Side-chain requirements for a nanobody against a DUF397 domain-containing protein

The binder covers the N-terminal stretch of a DUF397 domain-containing protein, a short helix with the loop that follows it, and a further loop between strands. It is a 124-residue nanobody, numbered sequentially rather than by an antibody scheme. All structures and outcomes here are model predictions, and none has been tested experimentally.

Target sequence: MHHPIRNGIPSRNLGARGWTKPWSDDAGGACVEVKKLADGRVAVRQSTDPDGPALVFTPHEMTSFVTGVKAGDADFLL

Starting binder: DVQLVESGGGLVQPGGSLRLSCAYSGSISRVYAVDWYRQAPGKERELVAGIEPNYDGGADSTNYADSVKGRFTISRDSAKNTVYLQMNSLKPEDTAVYYCNAELLVRGEPYVYWGQGTQVTVSS

Initially, the binder's CDR3 runs along the target's N-terminus, while binder D35 and E52 form salt bridges with target R17. Each mutant is made from, and compared with, the reference, meaning the best design up to that point. Mutated positions always belong to the binder.

The first mutant has E to W at position 109 and P to E at position 110. E109 grazes target P4 and R6, and P110 lies against target I5, sharing a backbone hydrogen bond. Carrying both mutations, the binder is predicted to bind worse than the reference. No reliable bound arrangement emerges, so contacts cannot explain the loss.

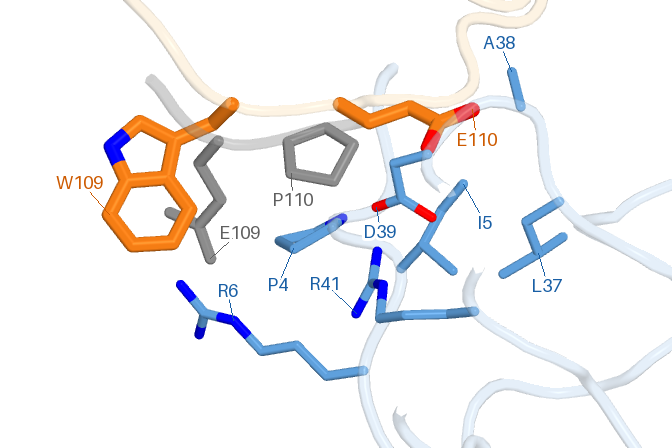
E to W at position 109 and P to E at position 110 near target I5, R6 and D39, with old side chains gray, new ones orange and target residues blue. The close-ups each come from a single predicted structure, whose polar contacts are dashed; some don't hold up in repeat predictions, and the text doesn't count them.

The next mutant combines Y to F at position 111 with V to P at position 112. Y111 rests on target H2, H3 and P4, while V112 contacts target H3, I5 and N13 and bonds to the H3 backbone. In terms of predicted binding, this is a step backward. The complex is uncertain, but proline lacks an amide hydrogen and could disrupt the backbone pairing.

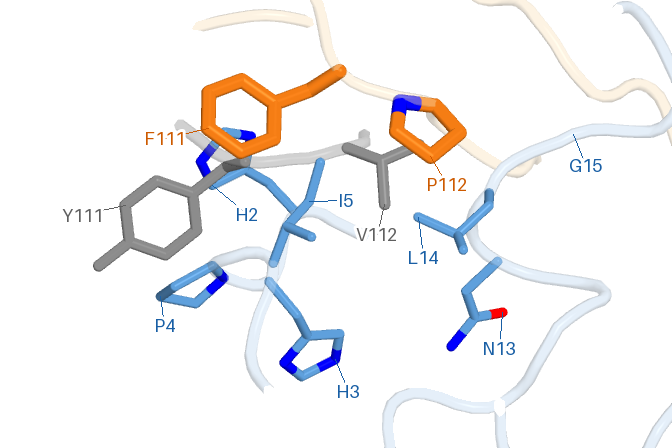
Y to F at position 111 and V to P at position 112, near target H2, H3 and I5.

N to L at position 101, which skims target N13, is paired with V to R at position 112, beside target I5. The computed effect on binding is detrimental. The binder cannot be placed with confidence, although a long, charged arginine plausibly fits poorly where valine sat.

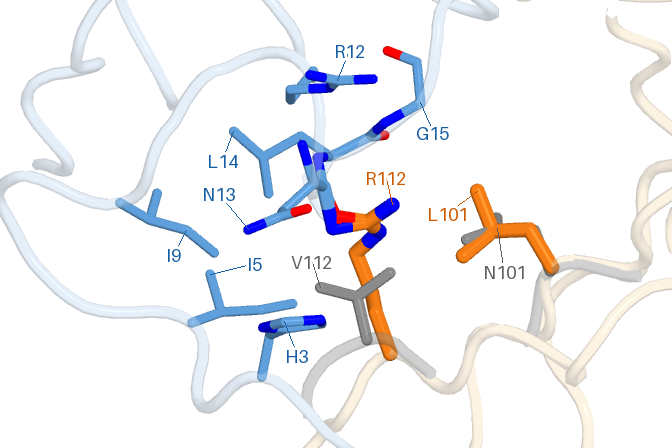
N to L at position 101 and V to R at position 112, near target I5, N13 and L14.

Y to M at position 111 and V to Y at position 112 again replace residues lying along target H2 to I5. The pair amounts to a predicted downgrade, with no dependable structure. Every replacement of V112 accompanies a loss, suggesting that compact valine suits the site, though none is made alone.

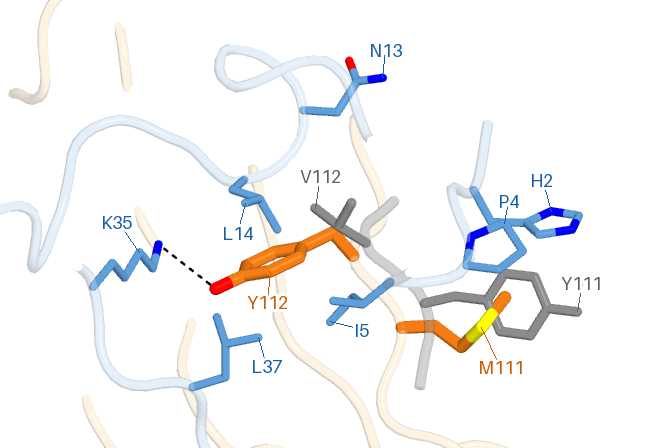
Y to M at position 111 and V to Y at position 112, near target H2, P4 and I5.

E to T at position 52 removes a salt bridge partner of target R17, and Y to S at position 111 removes the ring over target H2 to P4. This mutant is expected to bind like the reference. T52 hydrogen-bonds to target R17 and S111 to target H2, perhaps compensating for what is lost.

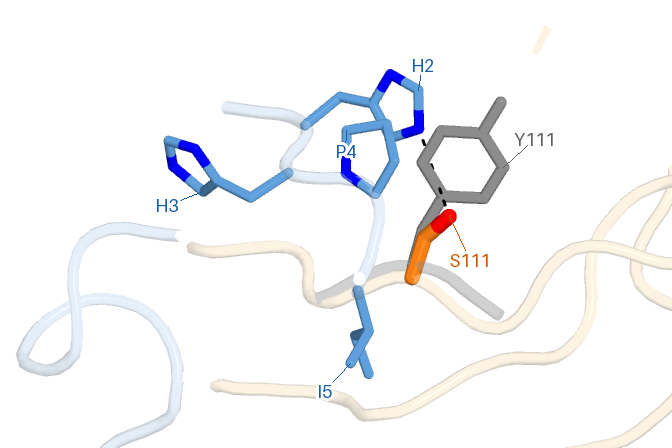
Y to S at position 111, beside target H2, H3 and P4.

Another mutant has D to E at position 35, which pairs with target R17, and Y to Q at position 113, which leans on target H2. Modelled binding falls back from the reference. Without a trustworthy complex, the longer acid and the missing ring remain equally possible causes.

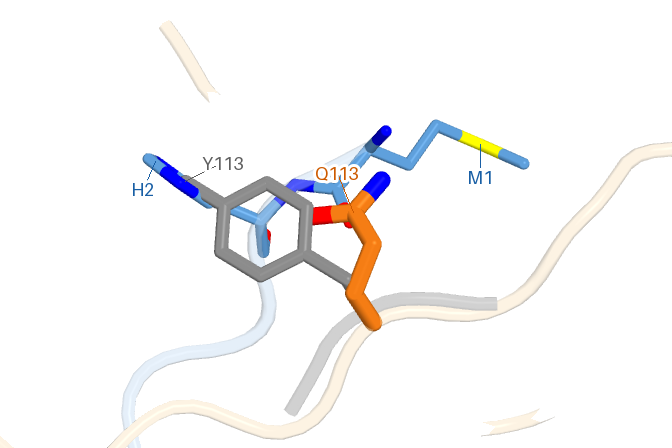
Y to Q at position 113, beside target M1 and H2.

N to S at position 101 and Y to A at position 111 shrink side chains near target N13 and target H2 to P4, respectively. The predicted effect is neutral. S101 makes no lasting contact and A111 only brushes the N-terminal stretch, so the tyrosine ring appears dispensable.

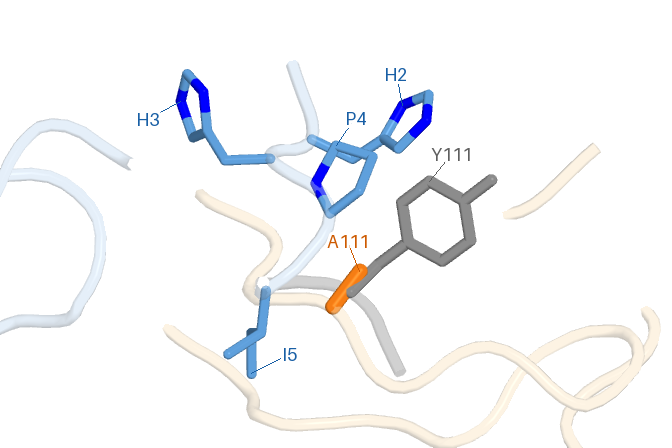
Y to A at position 111, beside target H2 to I5.

Y to D at position 55 alters a residue without persistent target contact, and P to A at position 110 alters one held against target I5. Together they are a large predicted upgrade, and this mutant becomes the reference. D55 remains off the interface, but A110 leaves target I5 to lie against target D39, hydrogen-bonding to it through the binder backbone. Binder E103 gains a salt bridge with target K35, and binder A33 meets target R17. Removing the rigid proline probably lets CDR3 settle differently, although a contribution from D55 cannot be excluded.

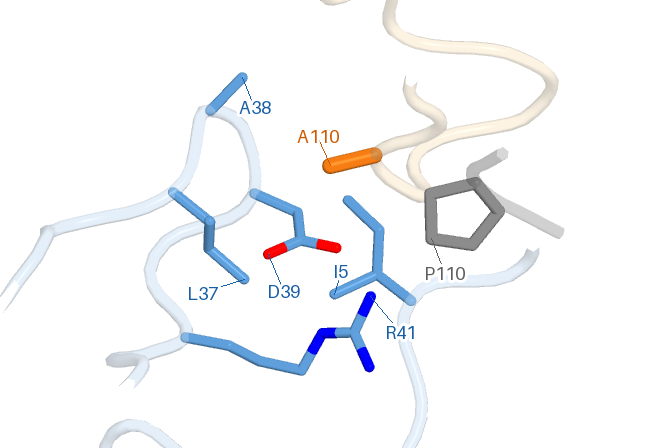
P to A at position 110, among target I5, A38 and D39.

D to F at position 35 replaces an acid paired with target R17, and G to P at position 50 replaces a glycine that only skirts it. With these mutations, the binder is predicted to bind far worse. Its placement is unresolved. Losing the counter-charge and forcing proline into a strand are both plausible causes.

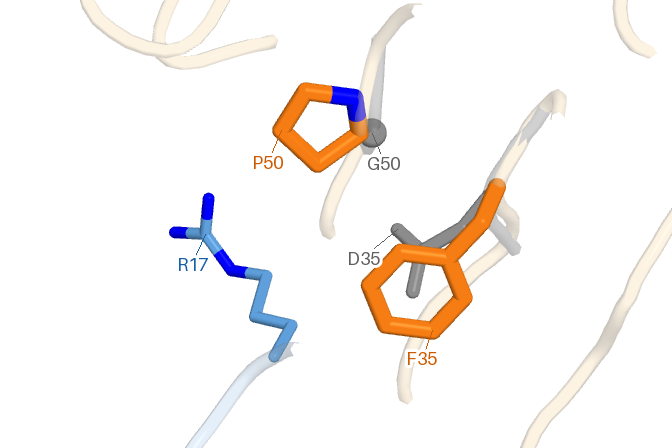
D to F at position 35 and G to P at position 50, around target R17.

G to S at position 50, at the margin of target R17, comes with L to V at position 104, which has no regular target contact. In predicted binding this is an improvement, and both mutations are carried forward. Neither residue adds a contact itself. Instead, target R17 exchanges its salt bridge with binder E52 for one with binder E103 and rests against binder D35 and L47, suggesting that the arginine is better seated.

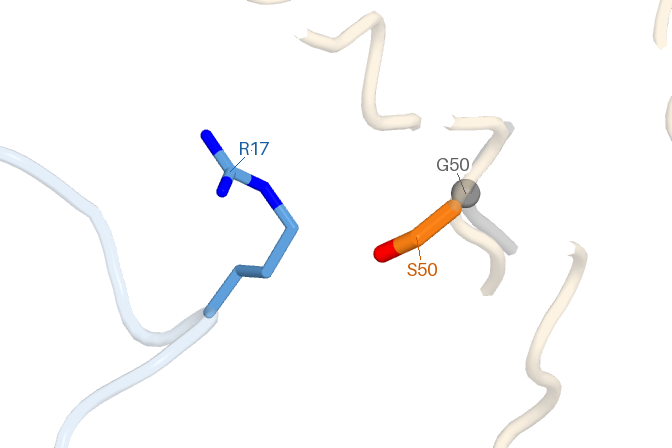
G to S at position 50, beside target R17.

The following mutant has E to D at position 109, which lightly touches target D39 and R41, and A to E at position 110, which sits against target A38 and D39. The modelled effect is strongly detrimental. D109 forms a salt bridge with target R6, but E110 returns to target I5 and brings its negative charge close to target D39. Binder E103 also loses target A38. Repulsion and a displaced loop are likely explanations.

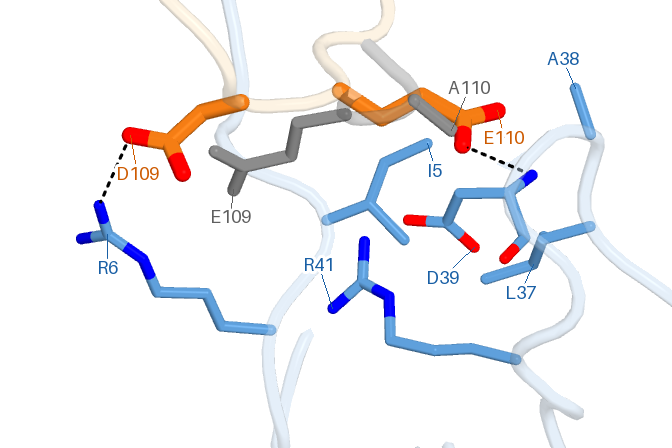
E to D at position 109 and A to E at position 110, near target I5, R6 and D39.

G to R at position 108, on the fringe of target D39, accompanies A to Y at position 110, next to target A38 and D39. The result is a predicted downgrade. R108 finds no stable partner, while Y110 contacts target I5, L37 and A38 and gives up D39. Binder E103 again loses target A38, so bulk at position 110 may shift the loop even without charge.

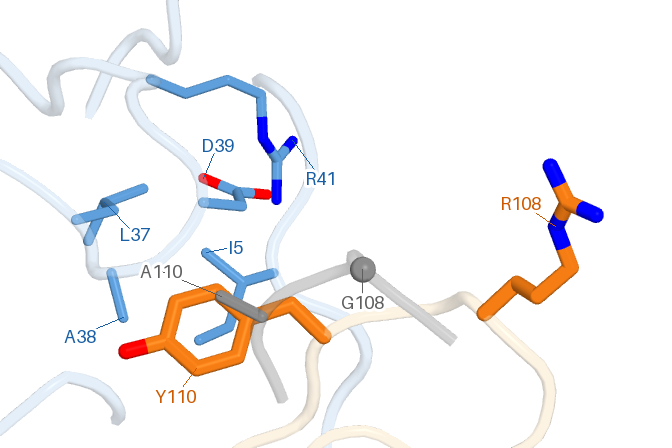
G to R at position 108 and A to Y at position 110, near target I5, A38 and D39.

N to F at position 101 and V to I at position 106 change residues that lack sustained target contact in the reference. Carrying them, the binder is expected to bind better, and it becomes the new reference. F101 covers target L14 and G15, and binder V112 also reaches L14. I106 stays clear of the target, so added hydrophobic burial by the ring is the likelier explanation.

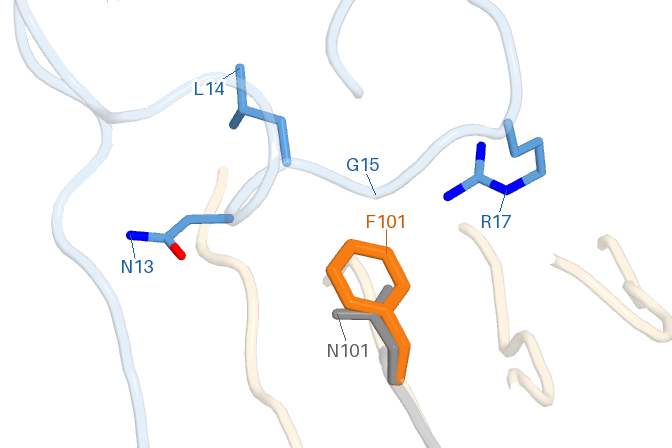
N to F at position 101, beside target N13, L14 and G15.

S to G at position 50, bordering target R17, is combined with L to M at position 105, which lies over target A38 and D39. Predicted binding takes a step backward. M105 keeps the leucine's contacts, but target R17 switches from binder E103 back to E52. This reversal supports an indirect role for serine in positioning the arginine.

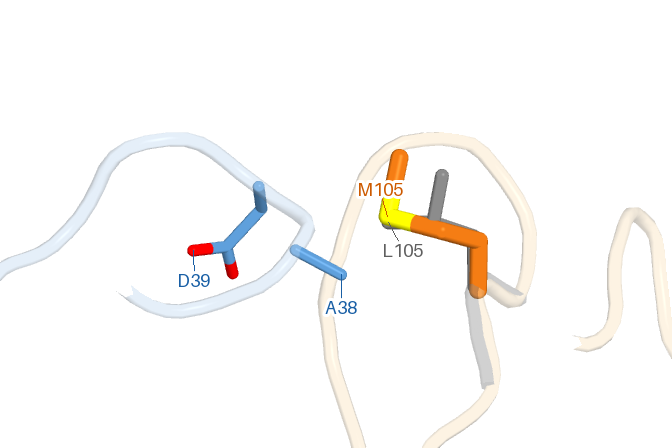
L to M at position 105, beside target A38 and D39.

S to T at position 50 and L to A at position 105 revisit the same sites, near target R17 and target A38 and D39. The computed effect is unfavorable. T50 presses against target R17, while A105 no longer reaches the target. The lost leucine packing probably matters, though crowding of the arginine may also contribute.

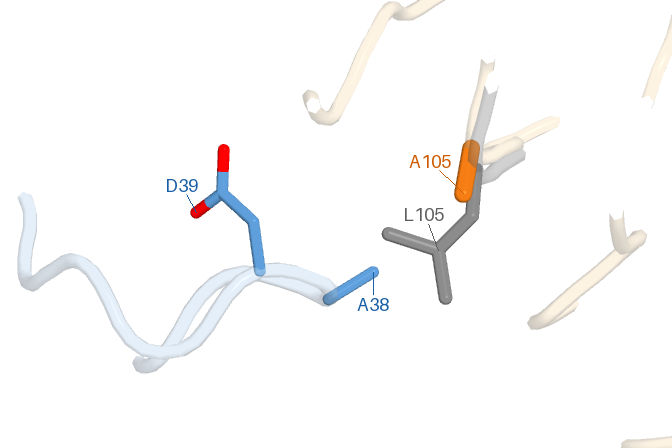
L to A at position 105, beside target A38 and D39.

G to N at position 108 changes a glancing neighbor of target D39, and E to D at position 109 shortens an acid now paired with target R6. The pair is predicted to be neutral. N108 stays peripheral, and D109 loses the salt bridge and approaches the like-charged target D39. This tolerance points to E110 as the main liability in the earlier mutant containing D109.

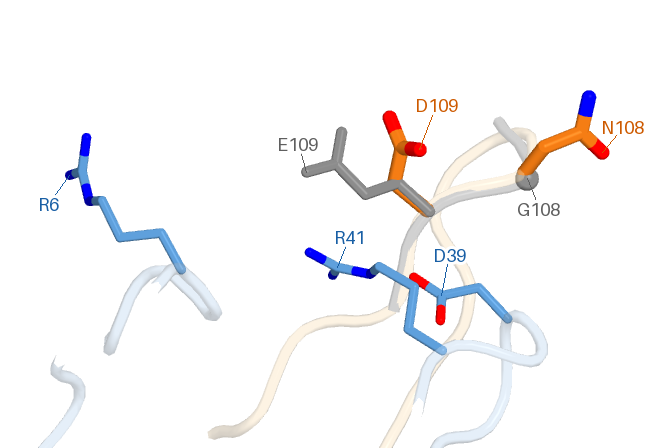
G to N at position 108 and E to D at position 109, near target R6, D39 and R41.

L to A at position 105, over target A38 and D39, is next paired with Y to D at position 111, now only loosely touching target H2 and I5. The mutant is predicted to bind worse than the reference. D111 hydrogen-bonds to target H2, but A105 again falls out of contact, which further suggests that this position needs a longer side chain.

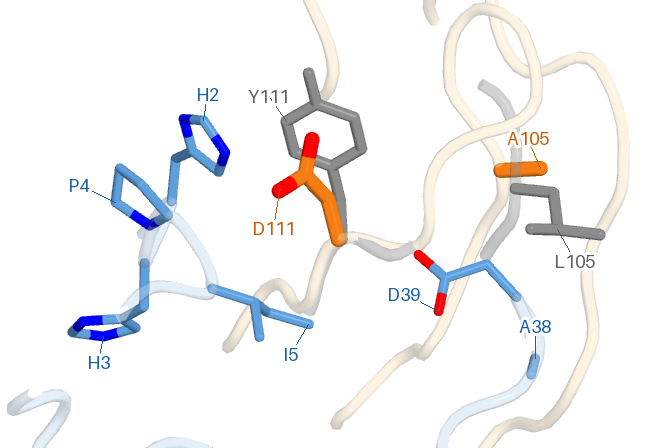
L to A at position 105 and Y to D at position 111, near target H2, A38 and D39.

S to R at position 50 and A to L at position 110 enlarge the small residues beside target R17 and target A38 and D39. In modelled binding, this is a large step backward. R50 puts a positive charge against target R17, L110 pairs with the target I5 backbone, and binder E103 loses its salt bridge with target K35. Both repulsion and loop displacement may be responsible.

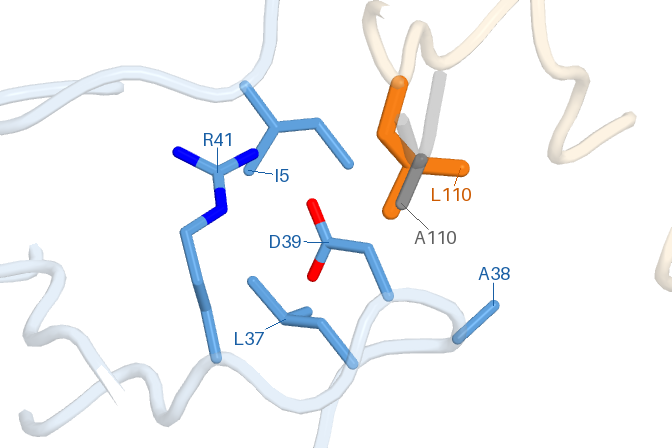
A to L at position 110, among target I5, A38 and D39.

E to K at position 109 reverses the charge facing target R6, and A to E at position 110 replaces the alanine against target A38 and D39. The predicted effect is strongly detrimental. K109 sits near the like-charged target R41. E110 makes hydrogen bonds to target A38, D39 and R41, yet binder E103 loses target A38. The added contacts apparently do not offset the repulsion and rearrangement.

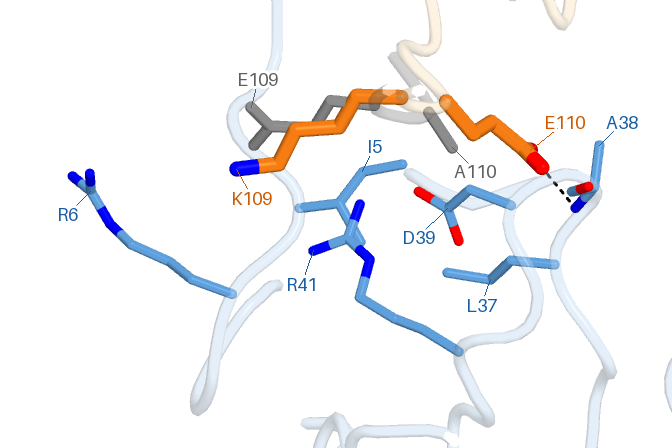
E to K at position 109 and A to E at position 110, near target R6, D39 and R41.

The best design overall is the mutant that introduced F101 and I106, and it also retains S50, D55, V104 and A110. It is predicted to bind far better than the starting binder, with a confidently modelled interface.

Final binder: DVQLVESGGGLVQPGGSLRLSCAYSGSISRVYAVDWYRQAPGKERELVASIEPNDDGGADSTNYADSVKGRFTISRDSAKNTVYLQMNSLKPEDTAVYYCFAEVLIRGEAYVYWGQGTQVTVSS

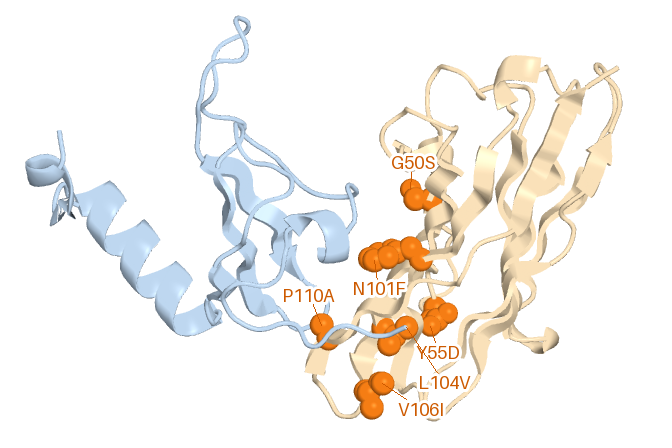
The final complex, with the target pale blue, the binder pale orange and side chains that differ from the start as orange spheres.

Because the mutations come in pairs, individual assignments remain inferences. The predictions favor acids at binder positions 35 and 103 around target R17, with E103 also reaching target K35, and a small serine at position 50 alongside. They favor an aromatic ring at position 101 over target L14 and G15, and leucine at position 105 with alanine at position 110 against target A38 and D39. Valine at position 112 preserves backbone pairing with the target's N-terminus, while binder Y37 and W114, never varied, hydrogen-bond to the target backbone around G15. Binder positions 108 and 111 appear more tolerant. The predictions disfavor proline, bulk or negative charge at position 110, replacing binder D35 or V112, trimming binder L105, and placing positive charge beside target R17 or R41.